Engineer: The target is an antitoxin Xre/MbcA/ParS toxin-binding domain-containing protein from uncultured Jannaschia sp.

Target sequence: MNRKANDRSKSVVDADGRVTRPAAIHVISKAARRIARAWSLTPDEAARLLDVPDVVWARIAAGSYAEPFEAGQGKRAGLLVALYEDGHRAFEGPLATTWVMRPNTGPDFGGRRPVDLMLDDGIEGMRIVLAHLQYIWYGK

Starting nanobody, numbered sequentially along its chain: QLQLVESGGGLVQAGGSMRLSCAASRNLILFEVGWHRQAPGKQRELVAKIWDEDTDYADSVKGRFTISRDNTKNTVYLQMNSLKVEDTAVYYCAADYPFADLEYWGQGTQVTVSS

Co-folded model of the target and the binder:
């Protein structure tokens, strides 16, 4: 019998992809606050990137949020963490946190800031930006 | 891309101990990380997994094996005590990033327990 790695009640996401465990909610919320600060996101940008209402972002930012994340919200948070970490691998010095706000003339960006691609296209935009960062890292 | 490199395997006598390491090329904080093993002619099986502070073990290794992680070193460990010949297998580290449906595997390390 093929058994998944702790796939029953102990996965970080449930069967529907929602984030319901308090420890996971805490880790995601803390990561989102750290990323928003590091990238100097406005509250509107942070809320849009996570696909949460402004009032939910305000609670996350204040450290008081303890409710489940929907599957899409969890994916967005996880992609933002991956983007943050890979930015530090792809770039050195201040660029490791400022890259997301710098207009980029590459084919996927067309002069837009990477954050704008993510805001415009959501999860798909985040995946495109992540692939770009990984290409930079791989090519080093 | 996440690269996982296992180390620490080798030959050990029954009753002995061994610690496996799985070094990751990036932070594992949001990853579910597990050790799997595959004995010759057998299907790969989960041995232990960890997320945050939550751990889970296969019944066959409970009380003998301990999984732990050091996020400052991006490394997950499997401490194997009271080893048995039945523990002989190739041990694989796997990291699952469920938020993006990504799964990564190391190349494995051989553990051989002699009688």
């Amino acid at each position: 019998m093929n058994r998944k790695a702790n796939d029953r009640s102990k996965s970080v996401v449930d069967a529907d992809g929602r984030v319901t465990r308090p420890a996971a909610i805490h880790v995601i919320s803390k990561a989102a606050r750290r990323i928003a600060r590091a990238w100097s996101l406005t509250p509107d940008e942070a809320a849009r990137l996570l696909d949460v209402p402004d009032v939910v972002w305000a609670r996350i930012a204040a450290g008081s949020y303890a409710e489940p994340f929907e599957a899409g919200q969890g994916k967005r948070a996880g992609l933002l963490v991956a983007l943050y970490e890979d930015g530090h691998r792809a770039f050195e010095g201040p660029l490791a946190t400022t890259w997301v706000m710098r207009p980029n003339t590459g084919p996927d960006f067309g002069g837009r800031r990477p954050v704008d691609l993510m805001l415009d296209d959501g999860i798909e935009g985040m995946r495109i930006v992540l692939a770009h960062l990984q290409y930079i890292w791989y090519g080093k | 891309q996440l690269q996982l490199v296992e180390s620490g395997g080798g030959l050990v006598q029954a009753g002995g101990s061994m610690r496996l390491s799985c070094a990751a090329s990036r932070n594992l904080i949001l990853f579910e990380v597990g050790w799997h093993r595959q004995a010759p002619g057998k299907q790969r099986e989960l041995v232990a997994k960890i997320w945050d502070e939550d751990t889970d073990y296969a019944d066959s290794v409970k009380g003998r094996f301990t999984i732990s992680r050091d996020n400052t070193k991006n490394t997950v460990y499997l401490q194997m005590n009271s080893l048995k010949v039945e523990d002989t297998a190739v041990y694989y580290c796997a990291a699952d990033y469920p938020f993006a449906d990504l799964e990564y595997w190391g190349q494995g390390t051989q553990v051989t327990v002699s009688s």

Analyst: Every structure and binding effect here is a computed prediction, not a measurement.

Engineer: In what direction, if any, would W51F/D54E/P98L move binding?

Analyst: Downward, by the prediction. In the binder's CDR2, W51 rests against target V12, R21, A23 and A24, and D54 forms a salt bridge with R21. In CDR3, P98 lies on target V12 and V13. The variant has no reliable placement, and the loss cannot be assigned to any one substitution.

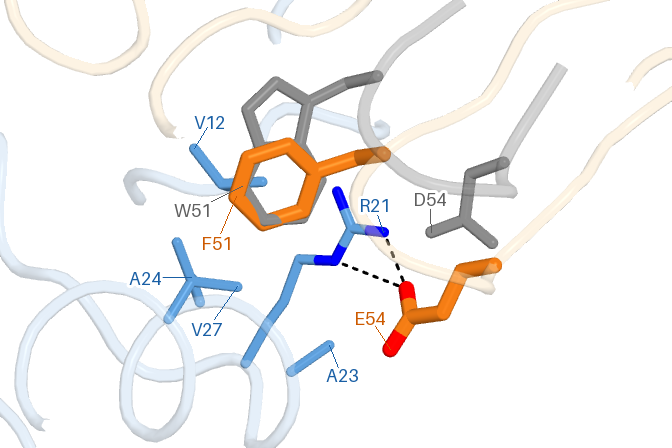
W51F and D54E near target V12, R21, A23 and A24, with old side chains gray, new ones orange and target residues blue. Dashes in these pictures mark polar contacts in a single prediction; the discussion ignores those that don't recur across predictions.

Engineer: How would D56I change engagement with the target?

Analyst: Predicted engagement is about the same, so the starting sequence remains the working design. Aspartate and isoleucine both only graze target K10, suggesting that this CDR2 position contributes little. Elsewhere, binder F99 gains contact with target K75, while binder W51 loses R21.

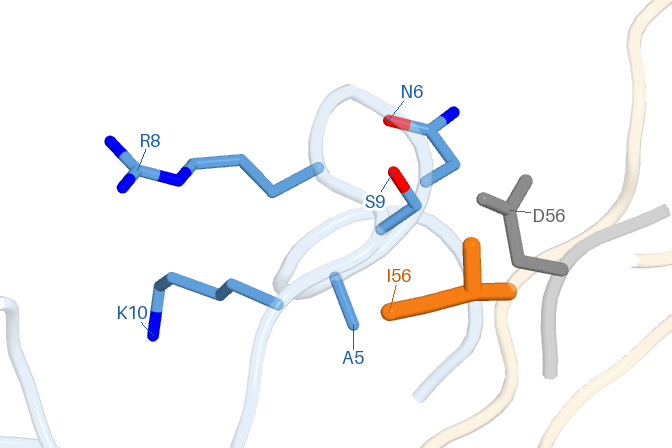
D56I near target R8, S9 and K10.

Engineer: Is R26I/N27H/D56N likely to hurt the interaction, or not?

Analyst: Yes, it is predicted to hurt. In CDR1, R26 pairs with target D86 and lies against R89, whereas binder N27 and D56 only brush target E85 and K10, respectively. Isoleucine cannot keep that salt bridge, a plausible cost, but the substitutions come together and yield no dependable pose.

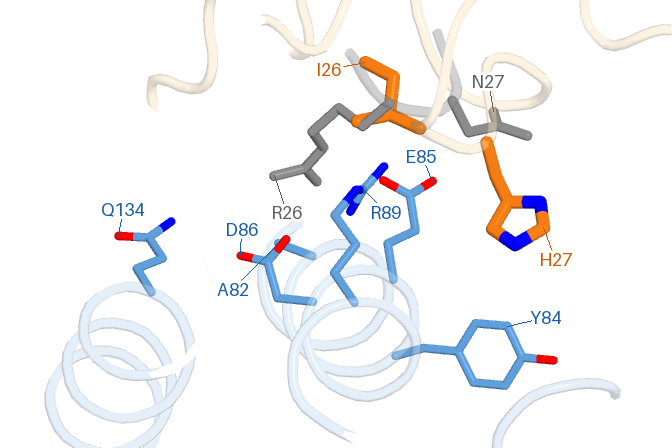
N27H and R26I near target E85, D86 and R89.

Engineer: Which way, if any, would R26K/K49T/W51H move binding?

Analyst: Sharply downward in the model, with no trustworthy pose. Lysine keeps the charge that pairs with target D86 but has fewer ways to hydrogen-bond. Histidine offers a smaller, more polar ring to the patch around target V12 and A24. Either might matter, as might replacing CDR2's K49, though it only skims target A5, N6 and D7.

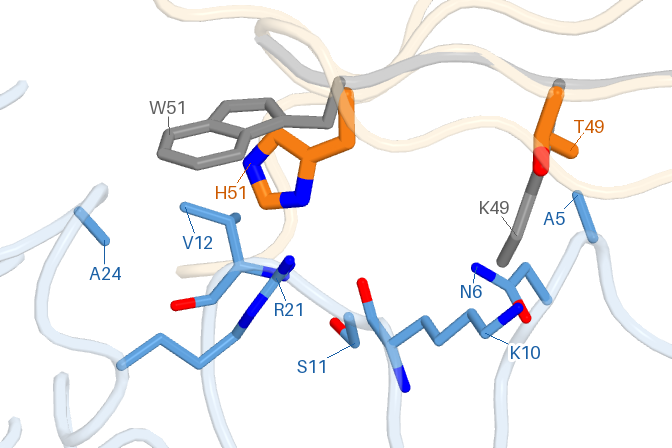
W51H and K49T laid onto the earlier design's pose, near target A5, N6, V12 and R21.

Engineer: What would L102V do to engagement?

Analyst: It greatly weakens predicted engagement. L102 in CDR3 has no consistent target contact, yet with valine the binder cannot be placed reliably. The contacts do not explain this; perhaps leucine supports the loop's shape.

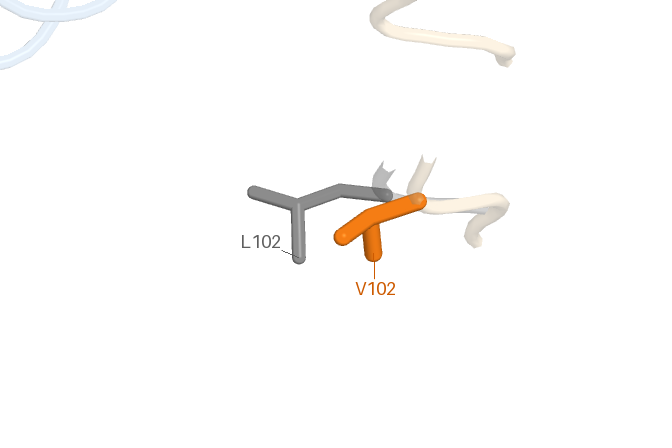
L102V laid onto the earlier design's pose, with no target residue close enough to draw.

Engineer: Would K49L/W51L/A100E be likely to hurt the interaction?

Analyst: No, it is predicted to help, and this becomes the working design. In CDR3, A100 touches target L79, whereas E100 forms a salt bridge with target R127. Binder L51 keeps R21, A23 and A24 but loses V12, and L49 only grazes target R3 and R8. The pose shifts: binder R26 gains a salt bridge and N27 a backbone hydrogen bond to target E85, while binder E32 loses target S11 and V12. The new charge pairs may explain the gain, but no substitution is isolated.

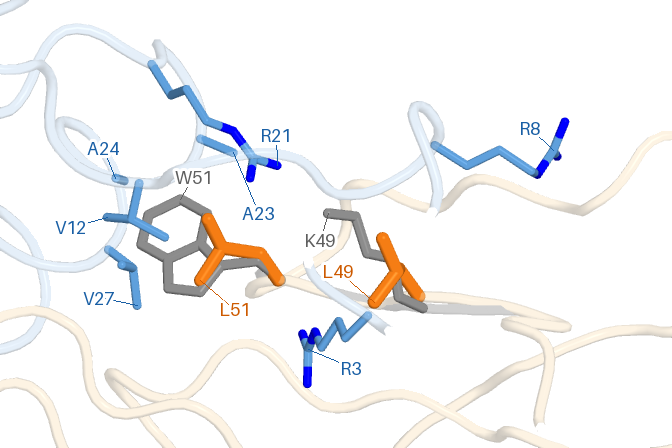
W51L and K49L, with the old binder laid onto the new pose, near target R3, R8, R21 and A24.

Engineer: In what direction, if any, would L30F/P98I/L102V take binding?

Analyst: Far downward, as modelled. L30 in CDR1 nestles against target V27, I28 and V81; F30 trades I28 for A31. I98 keeps proline's contact with target V12, and position 102 still has no stable partner. The binder shifts, and although its F99 gains target A77 and G78, its R26 loses the D86 salt bridge and its S25 the backbone hydrogen bond to R89. L102V, already unfavorable alone, may contribute.

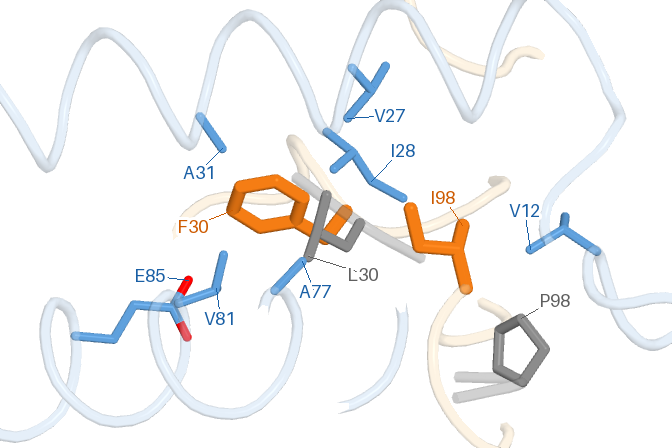
L30F and P98I near target V12, V27, I28 and V81.

Engineer: How would L30F alone change engagement?

Analyst: It is expected to weaken it severely, and no convincing pose remains. Phenylalanine is hydrophobic like leucine, so the likely trouble is fitting a larger, rigid ring among target V27, I28 and V81.

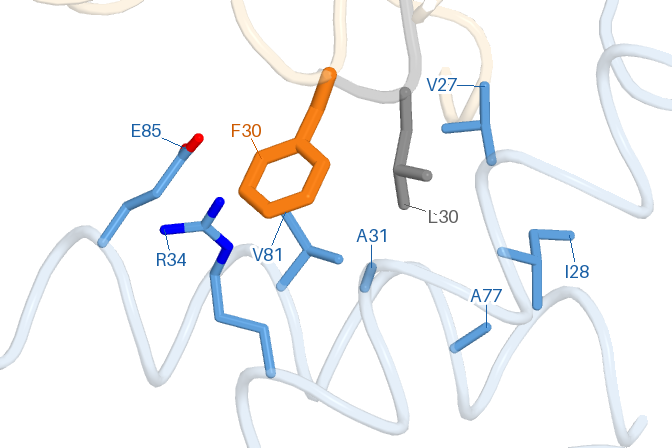
L30F near target V27, I28, A31 and V81.

Engineer: Is L51I/Y97N/F99Y likely to harm the interaction?

Analyst: Yes, the predicted harm is large. In CDR3, Y97 hydrogen-bonds to the backbone of target G78, and F99 sits among target V13, V19, I28 and G74. Asparagine shortens the reach at 97, and tyrosine brings a hydroxyl to nonpolar surroundings at 99. Isoleucine at 51 changes the branching beside target A23 and A24. Without a reliable pose, each is only a possible cause.

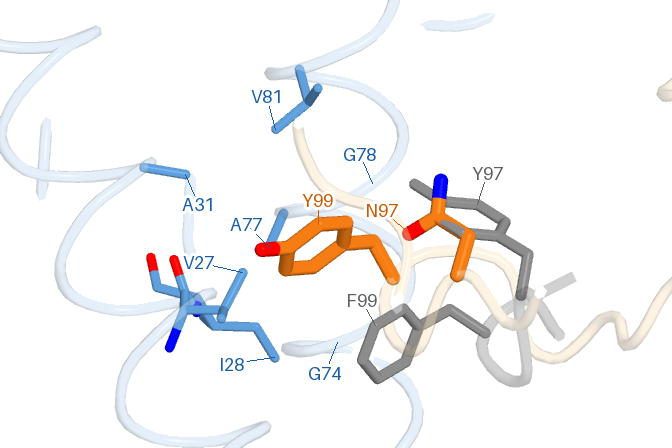
F99Y and Y97N near target I28, G74 and G78.

Engineer: Which way, if any, would L30F/L51F/D52F move binding?

Analyst: Steeply downward in the prediction, leaving the placement uncertain. D52 in CDR2 touches target V27 and forms a salt bridge with target K30, which phenylalanine cannot make. But L30F alone is already very costly, so this says little about the rings at 51 and 52.

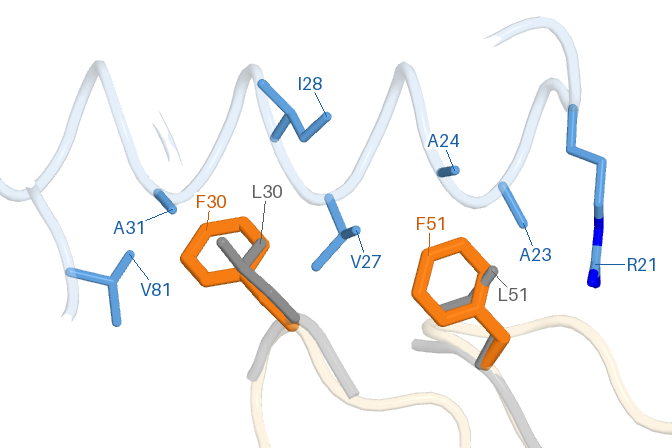
L30F and L51F laid onto the earlier design's pose, near target R21, A24, V27 and V81.

Engineer: How would D52Y affect engagement?

Analyst: It greatly weakens computed engagement in this working design. Tyrosine removes the charge facing target K30 and adds bulk beside V27. That may be hard to accommodate with the present neighbors in the loop, but there is no dependable pose to show why.

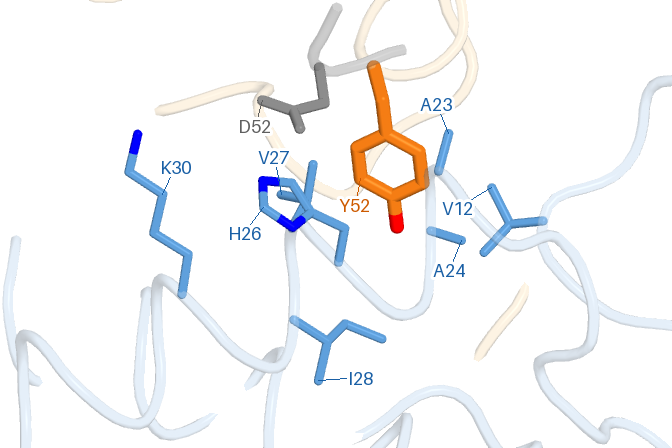
D52Y near target H26, V27 and K30.

Engineer: Should I expect L30Y/D52Y/D54E to hurt the interaction, or not?

Analyst: Yes, the prediction is far worse, with no settled pose. The variant repeats D52Y, lengthens the acid that meets target R21 and A23, and puts another ring where binder L30 fits against target V27, I28 and V81. That last change echoes L30F, though its share is unknown.

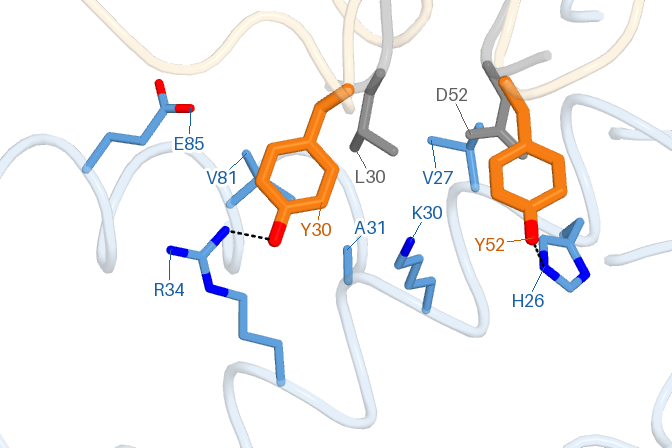
L30Y and D52Y near target H26, V27, K30 and V81.

Engineer: In what direction, if any, would L30A move binding?

Analyst: Far downward, and the model finds no reliable placement. Alanine is probably too short to reach the hydrophobic surface of target V27, I28 and V81. Together with L30F, this suggests that the site needs leucine's size and shape as well as its nonpolar character.

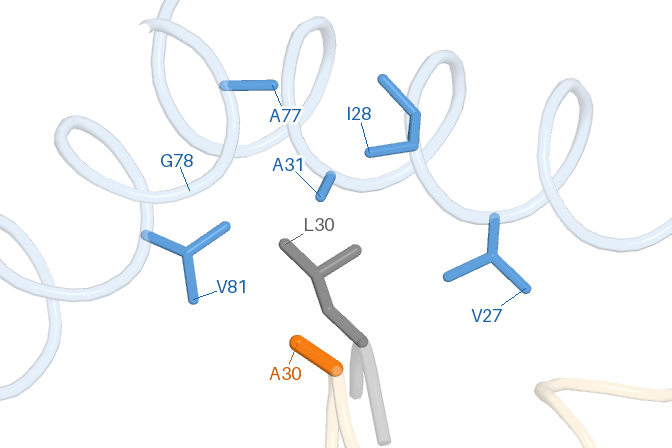
L30A near target V27, I28 and V81.

Engineer: How would L51F alone change engagement?

Analyst: It strengthens predicted engagement and joins the working design. F51 keeps leucine's contacts with target R21, A23 and A24 and adds V12, so the ring plausibly covers this patch more fully. Binder P98 also gains target V13. The improvement comes despite binder L30 losing I28, D54 losing A23, and D52 losing its salt bridge to target K30. Both earlier variants containing F51 fare poorly, which shows how a combination can conceal a useful substitution.

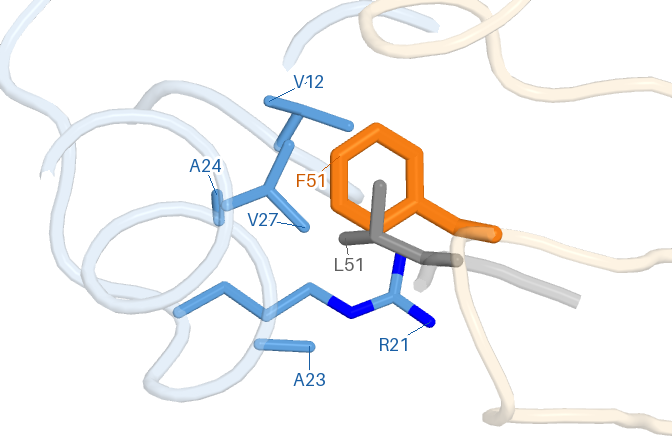
L51F near target V12, R21, A23 and A24.

Engineer: Is L30F/D54E/P98L likely to hurt the interaction?

Analyst: Yes, heavily, according to the prediction. In the working design, L30 touches target V81, D54 pairs with R21, and P98 lies on V12 and V13. The variant gives no credible pose for comparison. L30F is the leading suspect from its result alone, though losing proline's rigidity could also unsettle CDR3.

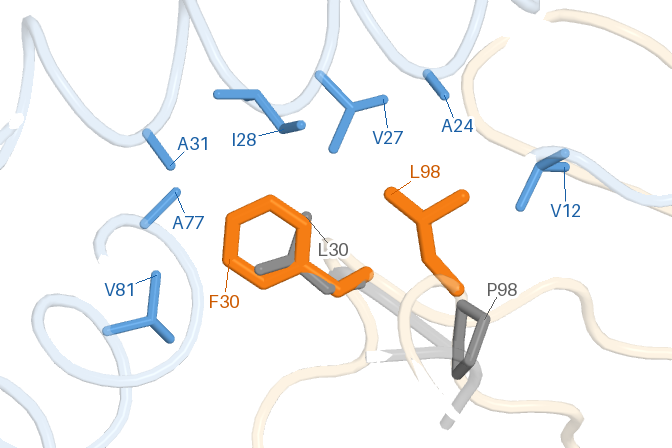
L30F and P98L near target V12, V27 and V81.

Engineer: Which way, if any, would D101Y move binding?

Analyst: Strongly downward, as computed. D101 in CDR3 forms a salt bridge with target R8, while tyrosine finds no lasting partner. The pose shifts and binder P98 loses target V13. The negative charge probably helps hold this loop against the target.

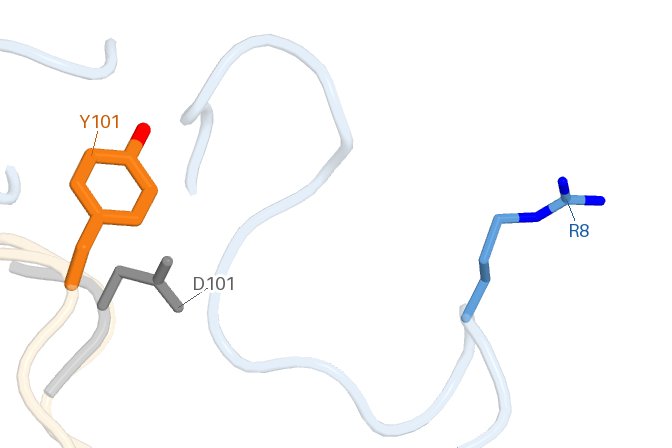
D101Y near target R8.

Engineer: How would L49K/D52Y/D54E change engagement?

Analyst: It strengthens modelled engagement, and all three substitutions enter the working design. L49 has no regular partner, but K49 touches and hydrogen-bonds to target S9. Y52 keeps aspartate's contact with target V27, spreads over A23 and H26, and hydrogen-bonds to H26. E54 retains the R21 salt bridge and adds A23. The pose shifts, and binder F99 loses target V19.

D52Y is very unfavorable alone in the earlier background, so its effect seems to depend on its neighbors. Here it has K49, F51 and E54 around it, and the salt bridge to target K30 is already gone. Which difference matters is unresolved.

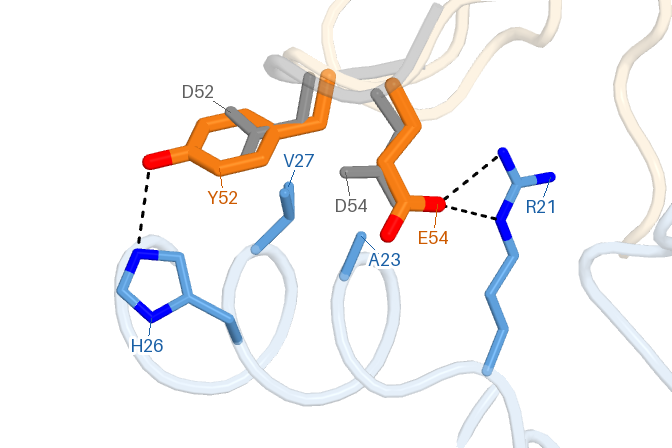
D52Y and D54E near target R21, A23, H26 and V27.

Engineer: Would Y97Q be likely to hurt the interaction?

Analyst: Yes, it is predicted to hurt, so Y97 stays. Tyrosine now only brushes target G78 and L79, and glutamine makes no consistent contact. Binder I29 gains target V27 and F99 regains V19, so the contacts explain the decline poorly. The ring may help shape CDR3.

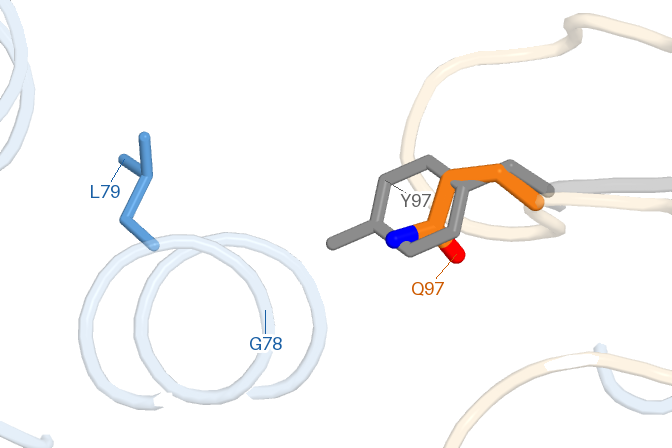
Y97Q near target G78 and L79.

Engineer: Which design is best overall?

Analyst: The one carrying W51F/D52Y/D54E/A100E relative to the start, with position 49 back to lysine. Its predicted binding is far better than the starting design's, and its interface is modelled with confidence.

Final sequence: QLQLVESGGGLVQAGGSMRLSCAASRNLILFEVGWHRQAPGKQRELVAKIFYEETDYADSVKGRFTISRDNTKNTVYLQMNSLKVEDTAVYYCAADYPFEDLEYWGQGTQVTVSS

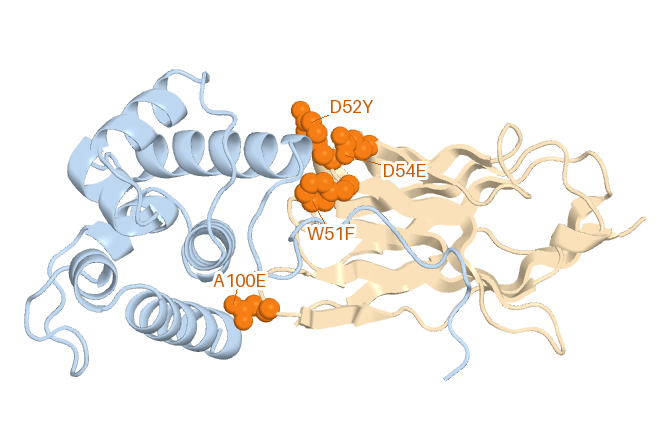
The whole final complex, with the target pale blue, the binder pale orange and the side chains of W51F/D52Y/D54E/A100E as orange spheres.

Engineer: What does this target want from a binder?

Analyst: The predictions favor closely fitted nonpolar side chains: leucine at binder position 30 against target V27 and V81, and phenylalanine at 51 over V12, R21, A23 and A24. Binder P98 and F99 cover target V12 and V13, with F99 also reaching I28, G74 and K75, though neither is varied alone.

Around these, they favor complementary charges: binder R26 against target E85 and D86, E32 and E54 against R21, and E100 against R127. Hydrogen bonds run from binder S25 to target R89, N27 to E85, K49 to S9 and Y52 to H26. Tyrosine at 52 is supported only in company with K49, F51 and E54.

They argue against a ring or alanine at 30, and against D101Y, Y97Q and L102V. Those last three positions show no firm target contact in the final complex, yet the predictions favor keeping their aspartate, tyrosine and leucine.